A nanobody against immunity protein 50 of Lachnotalea glycerini

The surface this nanobody covers has three parts: a helical patch near the target's N-terminus, a loop carrying a proline, two lysines and a tryptophan, and a stretch of strand and loop toward the C-terminus. The target is immunity protein 50 of a polymorphic toxin system from Lachnotalea glycerini, possibly just one domain of it. Every structure and outcome here is a model's prediction, and none has been checked by experiment.

Target sequence: MYEWFDNGFVINNIFENQNIFIGSEVDNINYRPLSGIVTMEILTKCDVINPPKKWEKWDFVTVNIELAGIEEFNAKTNSGKMVLNEIVISKEDEQYILEITGKDKSNIICKFVIGRVHNLIPMVYKPEWERYESSLI

Starting nanobody: QVQLVESGGGLVQPGGSLRLSCAASGFTFSKADMNWYRQVPGQGLEWVTSIDSDGDIEYADSVKGRFTVSRDNPKSTVSLQMNSLKPEDTGVYYCMAVDLENGGAMHWGQGTQVTVSS

Numbering is sequential along each chain, with no antibody scheme applied. At the start, the binder's framework residues L45, Y94 and W108 meet the helical patch around target F9. Binder D33 in CDR1 and E58 in CDR2 pair with the target's lysines, and CDR3 lies against both the lysine loop and the strand around target L120. Each variant is built from and compared with the reference, meaning the best design so far.

We begin with G104I in CDR3, where the glycine's backbone hydrogen-bonds to target W55. The change seems to hurt predicted binding badly. The model cannot place the variant on the target with confidence, so there are no new contacts to read. Glycine fits tight spaces and allows unusual backbone angles, and a branched isoleucine may be unable to do either here.

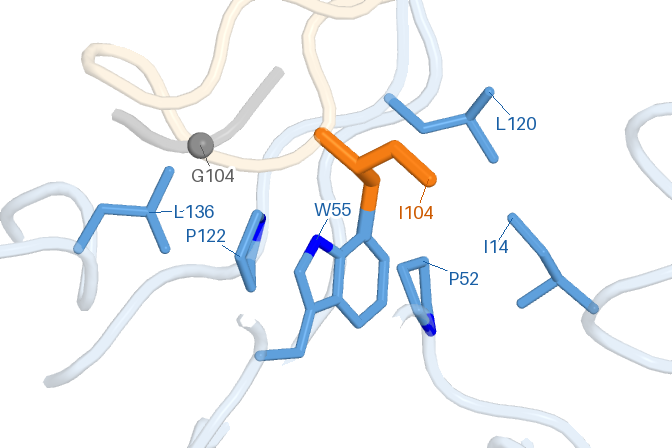
G104I near target P52, W55 and L120, with the old side chain in gray, the new one in orange and target residues in blue. Only one of the repeated predictions is pictured each time, with dashes for its possible hydrogen bonds; the text goes by what most predictions agree on, which may be fewer bonds.

Next come L100R and G103D together. Binder L100 rests against target K54, while G103 only grazes target I121, P122, S134 and L136. With both substitutions, the binder is predicted to bind far less readily. No reliable pose emerges. Arginine beside a lysine could be repelled, and aspartate could sit poorly among mostly nonpolar neighbors, but the pair does not separate these effects.

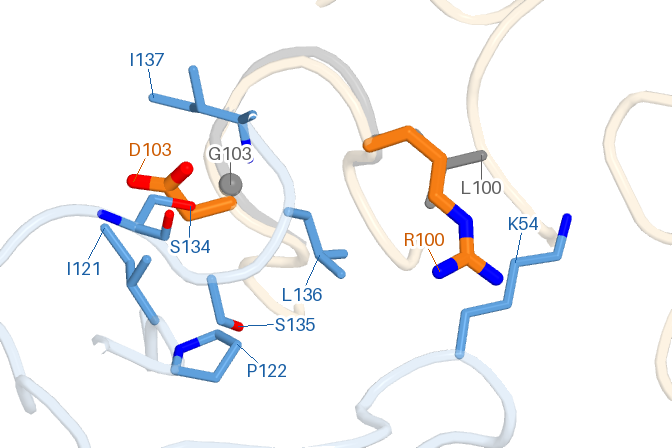
L100R and G103D laid onto the reference pose, near target K54, I121, S134 and L136.

E58K with G104T alters the binder glutamate that forms a salt bridge with target K53 and the glycine bonded to target W55. Modelling suggests much poorer binding. Again the placement is uncertain. The charge reversal would turn an attraction into a repulsion, and threonine branches close to the backbone as isoleucine does, so either substitution could be responsible.

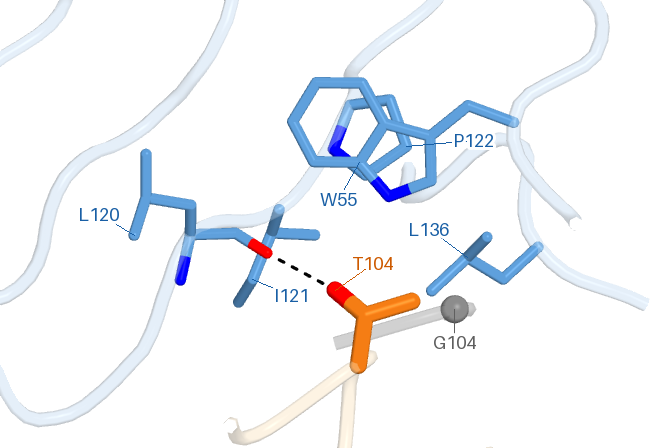
G104T near target W55, L120 and I121.

Now take V98I with E101G, both in CDR3. Binder V98 packs against target P52, and E101 has no lasting contact with the target. Our reading of the prediction is a probable gain in affinity, and this variant becomes the reference. I98 still meets P52, and G101 stays clear of the target. The extra methyl group may fit the proline more snugly, or glycine may ease the loop's turn, but neither substitution can be credited alone.

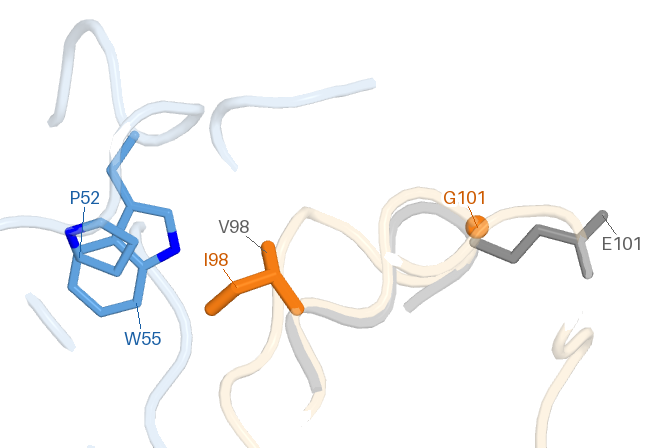
V98I and E101G, with target P52 and W55.

H107S replaces a binder histidine that leans on target N119. The computed verdict is a probably better binder, so the reference now carries V98I, E101G and H107S. Serine merely brushes target H118 and N119, so added contact at this position does not explain the gain. Perhaps a small polar side chain lets the neighboring backbone settle more easily along the target's strand.

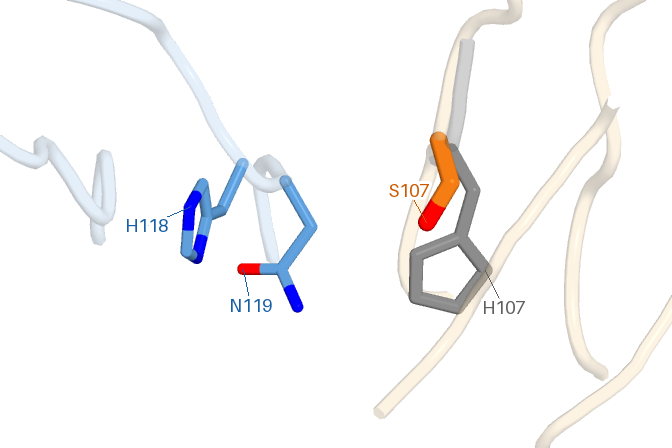
H107S beside target H118 and N119.

Consider G103R with A105F. Binder G103 lightly touches the patch around target S134, and A105 sits against target I121. These changes seem to hurt modelled binding severely. The variant has no dependable pose. Two very small residues become large ones, so crowding along the strand is plausible, though we cannot say which matters more.

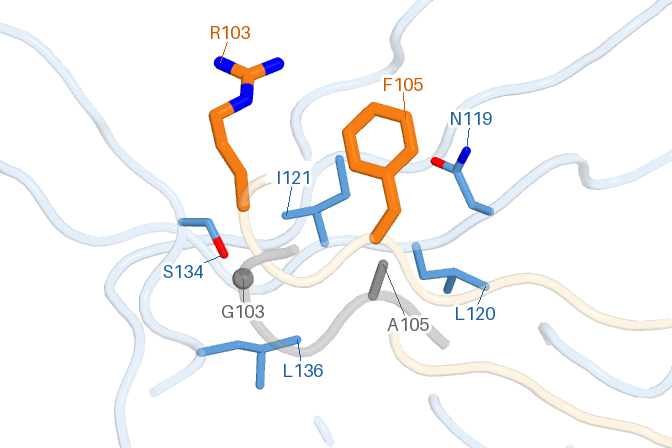
G103R and A105F near target N119, I121, S134 and L136.

G103L changes only that glycine, with its faint contacts to target I121, P122, S134 and L136. The binder is now expected to bind much less readily. Leucine does pack against I121 and S134, its backbone hydrogen-bonds to S134, and binder A105 picks up target N119. However, the binder loses its contacts from I98 to target P52, from L100 to K54, and from G104 to W55. The likely lesson is that a side chain here shifts CDR3 away from the lysine loop, at a cost the new contacts do not repay.

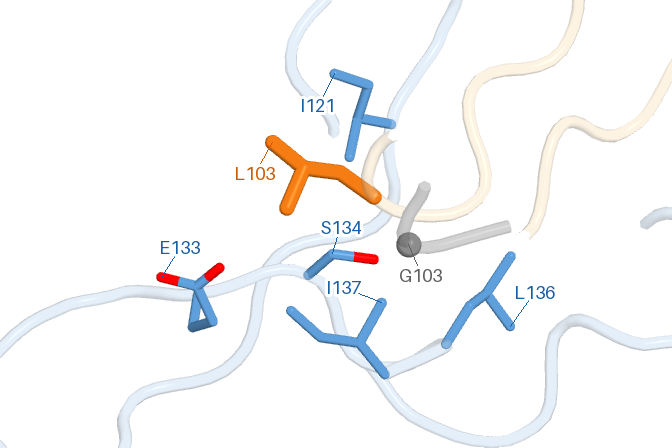
G103L among target I121, S134 and L136.

A105V adds two methyl groups to the binder alanine lying on target I121. The calculation suggests far poorer binding. Valine keeps I121 and also reaches target N119, so the contacts alone do not account for the loss. Its branching may strain the fit of the adjacent binder M106, whose backbone pairs with that of target L120.

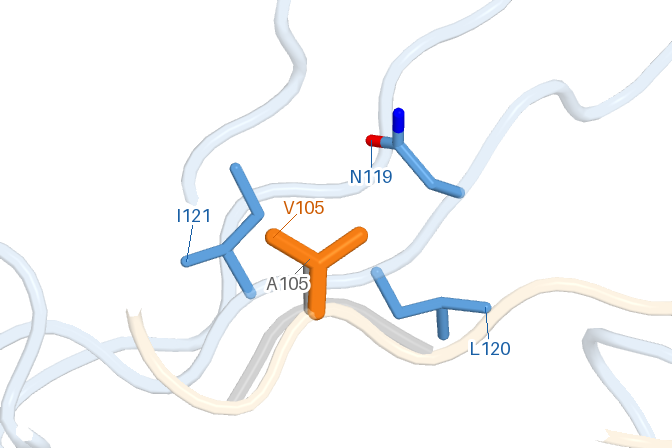
A105V beside target N119, L120 and I121.

D33N with I98E changes the binder aspartate that forms a salt bridge with target K54 and the isoleucine on target P52. We read this as a probable large loss in predicted affinity. The model settles on no convincing arrangement. Asparagine keeps aspartate's shape without its charge, while glutamate puts a charge against a nonpolar ring, and both could contribute.

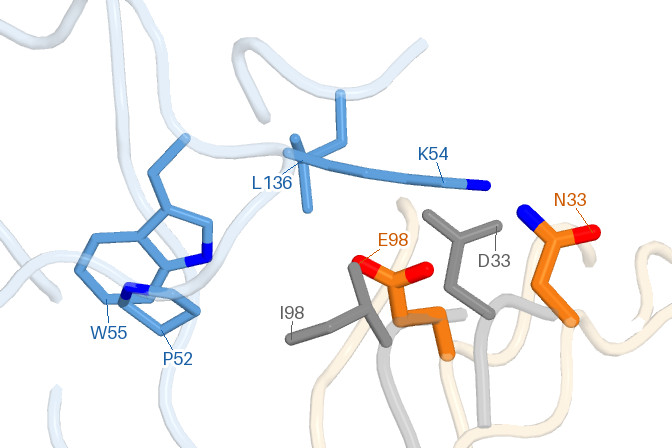
D33N and I98E near target P52, K54 and W55.

I98E is also tried with L100E, replacing the binder's nonpolar contacts with target P52 and K54. The model marks this as probably a much worse binder. Its position on the target is unresolved. Acids might seem suited to a lysine-bearing loop, but the pair removes hydrophobic packing and adds charges on either side of binder D99, which may be too costly.

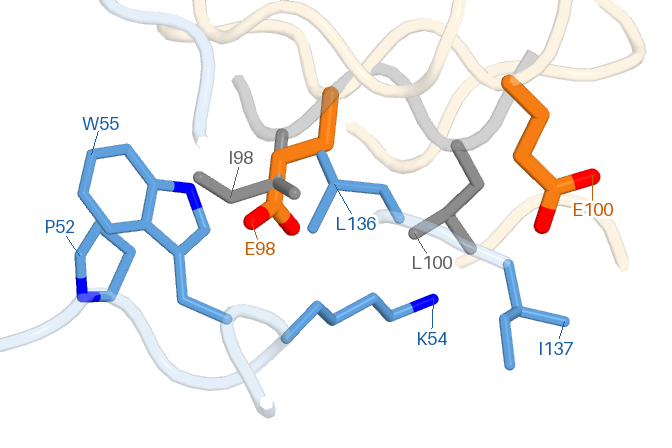
I98E and L100E near target P52, K54, W55 and L136.

In L100F with S107R, the binder residues replaced are the leucine on target K54 and the serine that skims target H118 and N119. The combination seems to hurt predicted binding greatly. Phenylalanine packs against target L136 instead of K54, and arginine makes no more than glancing contact. Elsewhere, binder D52 gains a salt bridge to K54, G103 a backbone hydrogen bond to target S134, and A105 a contact with N119, while M106 loses target I14. This resembles G103L in part and may reflect another unfavorable shift of CDR3, caused by either substitution or both.

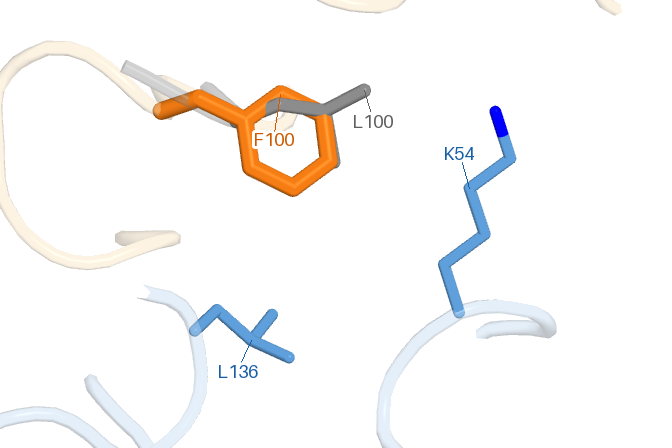
L100F with target K54 and L136.

G103Y puts an aromatic ring on the binder glycine at the edge of target I121, P122, S134 and L136. The binder is predicted to bind less readily, though the loss is milder than with leucine. Tyrosine packs against S134 and makes a backbone hydrogen bond to it. Since the larger residue does less harm, bulk cannot be the whole explanation. The loop may simply prefer the backbone freedom of glycine.

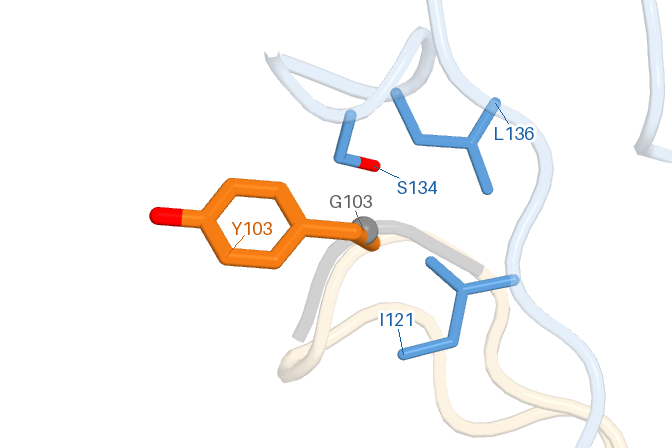
G103Y near target I121, S134 and L136.

L100G removes the binder side chain that lies against target K54. The model points to much poorer binding. Glycine hardly reaches the lysine. Lysine has a long hydrocarbon stem beneath its charged tip, and this single substitution suggests that covering it matters, although added loop flexibility could also play a part.

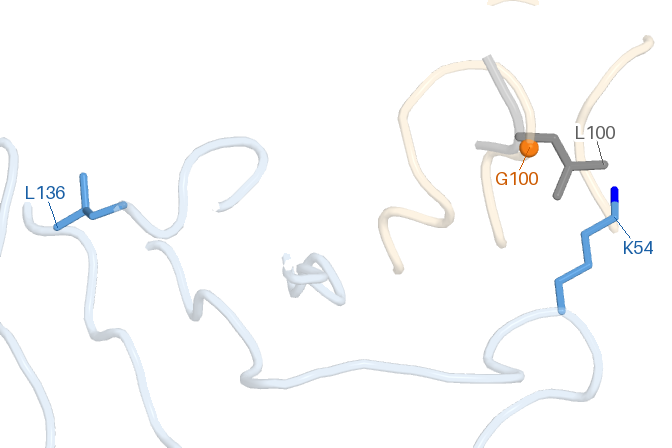
L100G with target K54 and L136.

L100E with G101E replaces that same leucine on target K54 and restores the original glutamate at binder position 101, which has no stable target contact. Our reading is a probable loss in computed affinity. E100 forms a salt bridge with K54, while E101 remains unengaged. An exposed ion pair may be worth less than leucine's packing, but reversing E101G could also explain the decline.

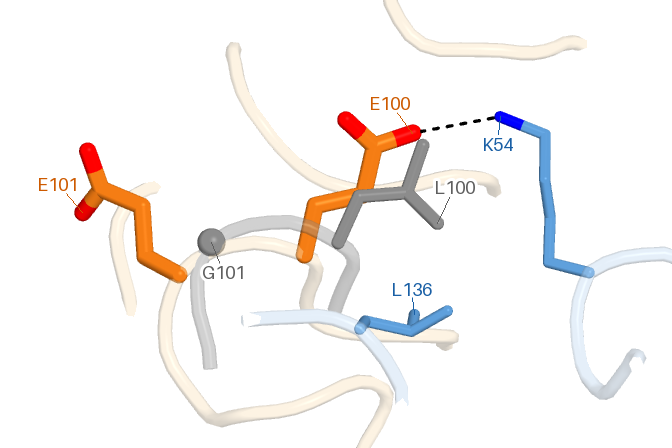
L100E and G101E, with target K54 and L136.

D99P changes a CDR3 aspartate that makes no consistent contact with the target. The prediction is probably a far worse binder. No trustworthy complex is obtained. Proline restricts the backbone and removes an amide hydrogen, so it may distort the segment that presents binder I98 and L100 to the target.

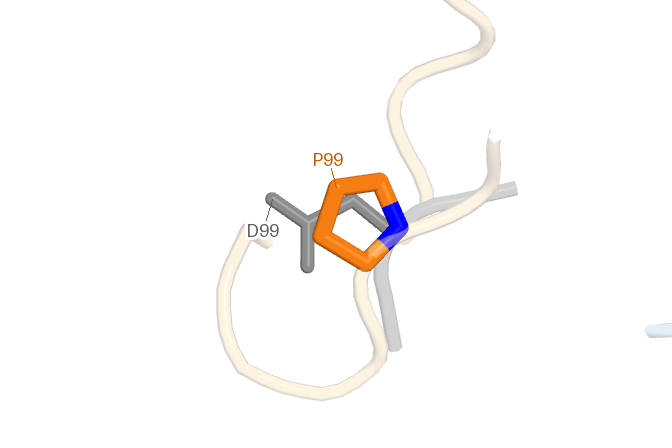
D99P, with no target residue close enough to be drawn.

D33I with S107G replaces the binder aspartate paired with target K54 and the serine lightly touching target H118 and N119. The changes seem to hurt modelled binding sharply. The pose is again uncertain. Isoleucine cannot form the salt bridge, and glycine may loosen the base of CDR3, but their effects are not isolated.

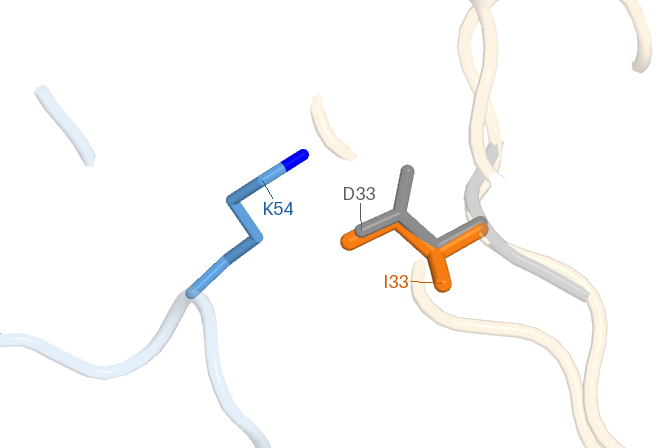
D33I laid onto the reference pose, beside target K54.

The best design overall carries V98I, E101G and H107S. It is predicted to bind far better than the starting nanobody, with moderate confidence in its modelled interface.

Final sequence: QVQLVESGGGLVQPGGSLRLSCAASGFTFSKADMNWYRQVPGQGLEWVTSIDSDGDIEYADSVKGRFTVSRDNPKSTVSLQMNSLKPEDTGVYYCMAIDLGNGGAMSWGQGTQVTVSS

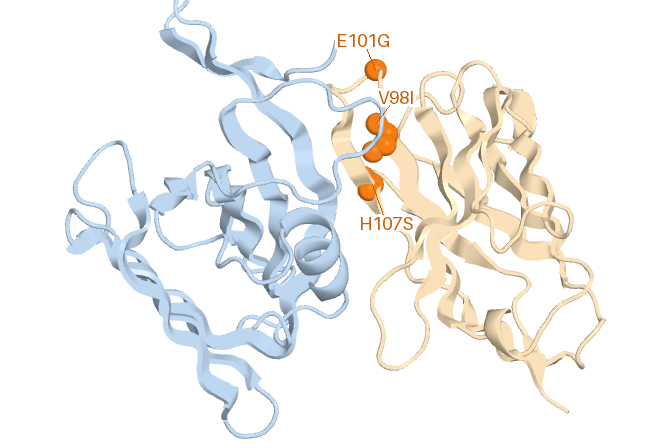
The final complex, with the target in pale blue, the binder in pale orange and the side chains that differ from the start as orange spheres.

What the predictions favor against this target is a CDR3 that reaches the lysine loop while staying paired with the strand. Binder M106 bridges these regions, packing against target I14, P52, W55 and L120 and sharing a backbone hydrogen bond with L120. Nonpolar and aromatic framework residues, L45, Y94 and W108, cover the helical patch around target F9. None of these four binder residues was varied, so their importance is inferred from contacts alone.

At the lysine loop, the predictions favor aliphatic side chains, with binder I98 on target P52 and L100 on target K54, alongside acidic D33 and E58 for K54 and K53. Every variant that removes one of those acids fares much worse, though always with a second substitution present. Along the rest of CDR3, they favor small residues: glycine at 103 and 104, alanine at 105 and serine at 107. Glycine at 101 is supported only in combination with other changes. The things to avoid are proline at 99, stripping the side chain from 100, enlarging positions 103 to 105, and extra contacts with target S134 that come at the expense of P52, K54 and W55.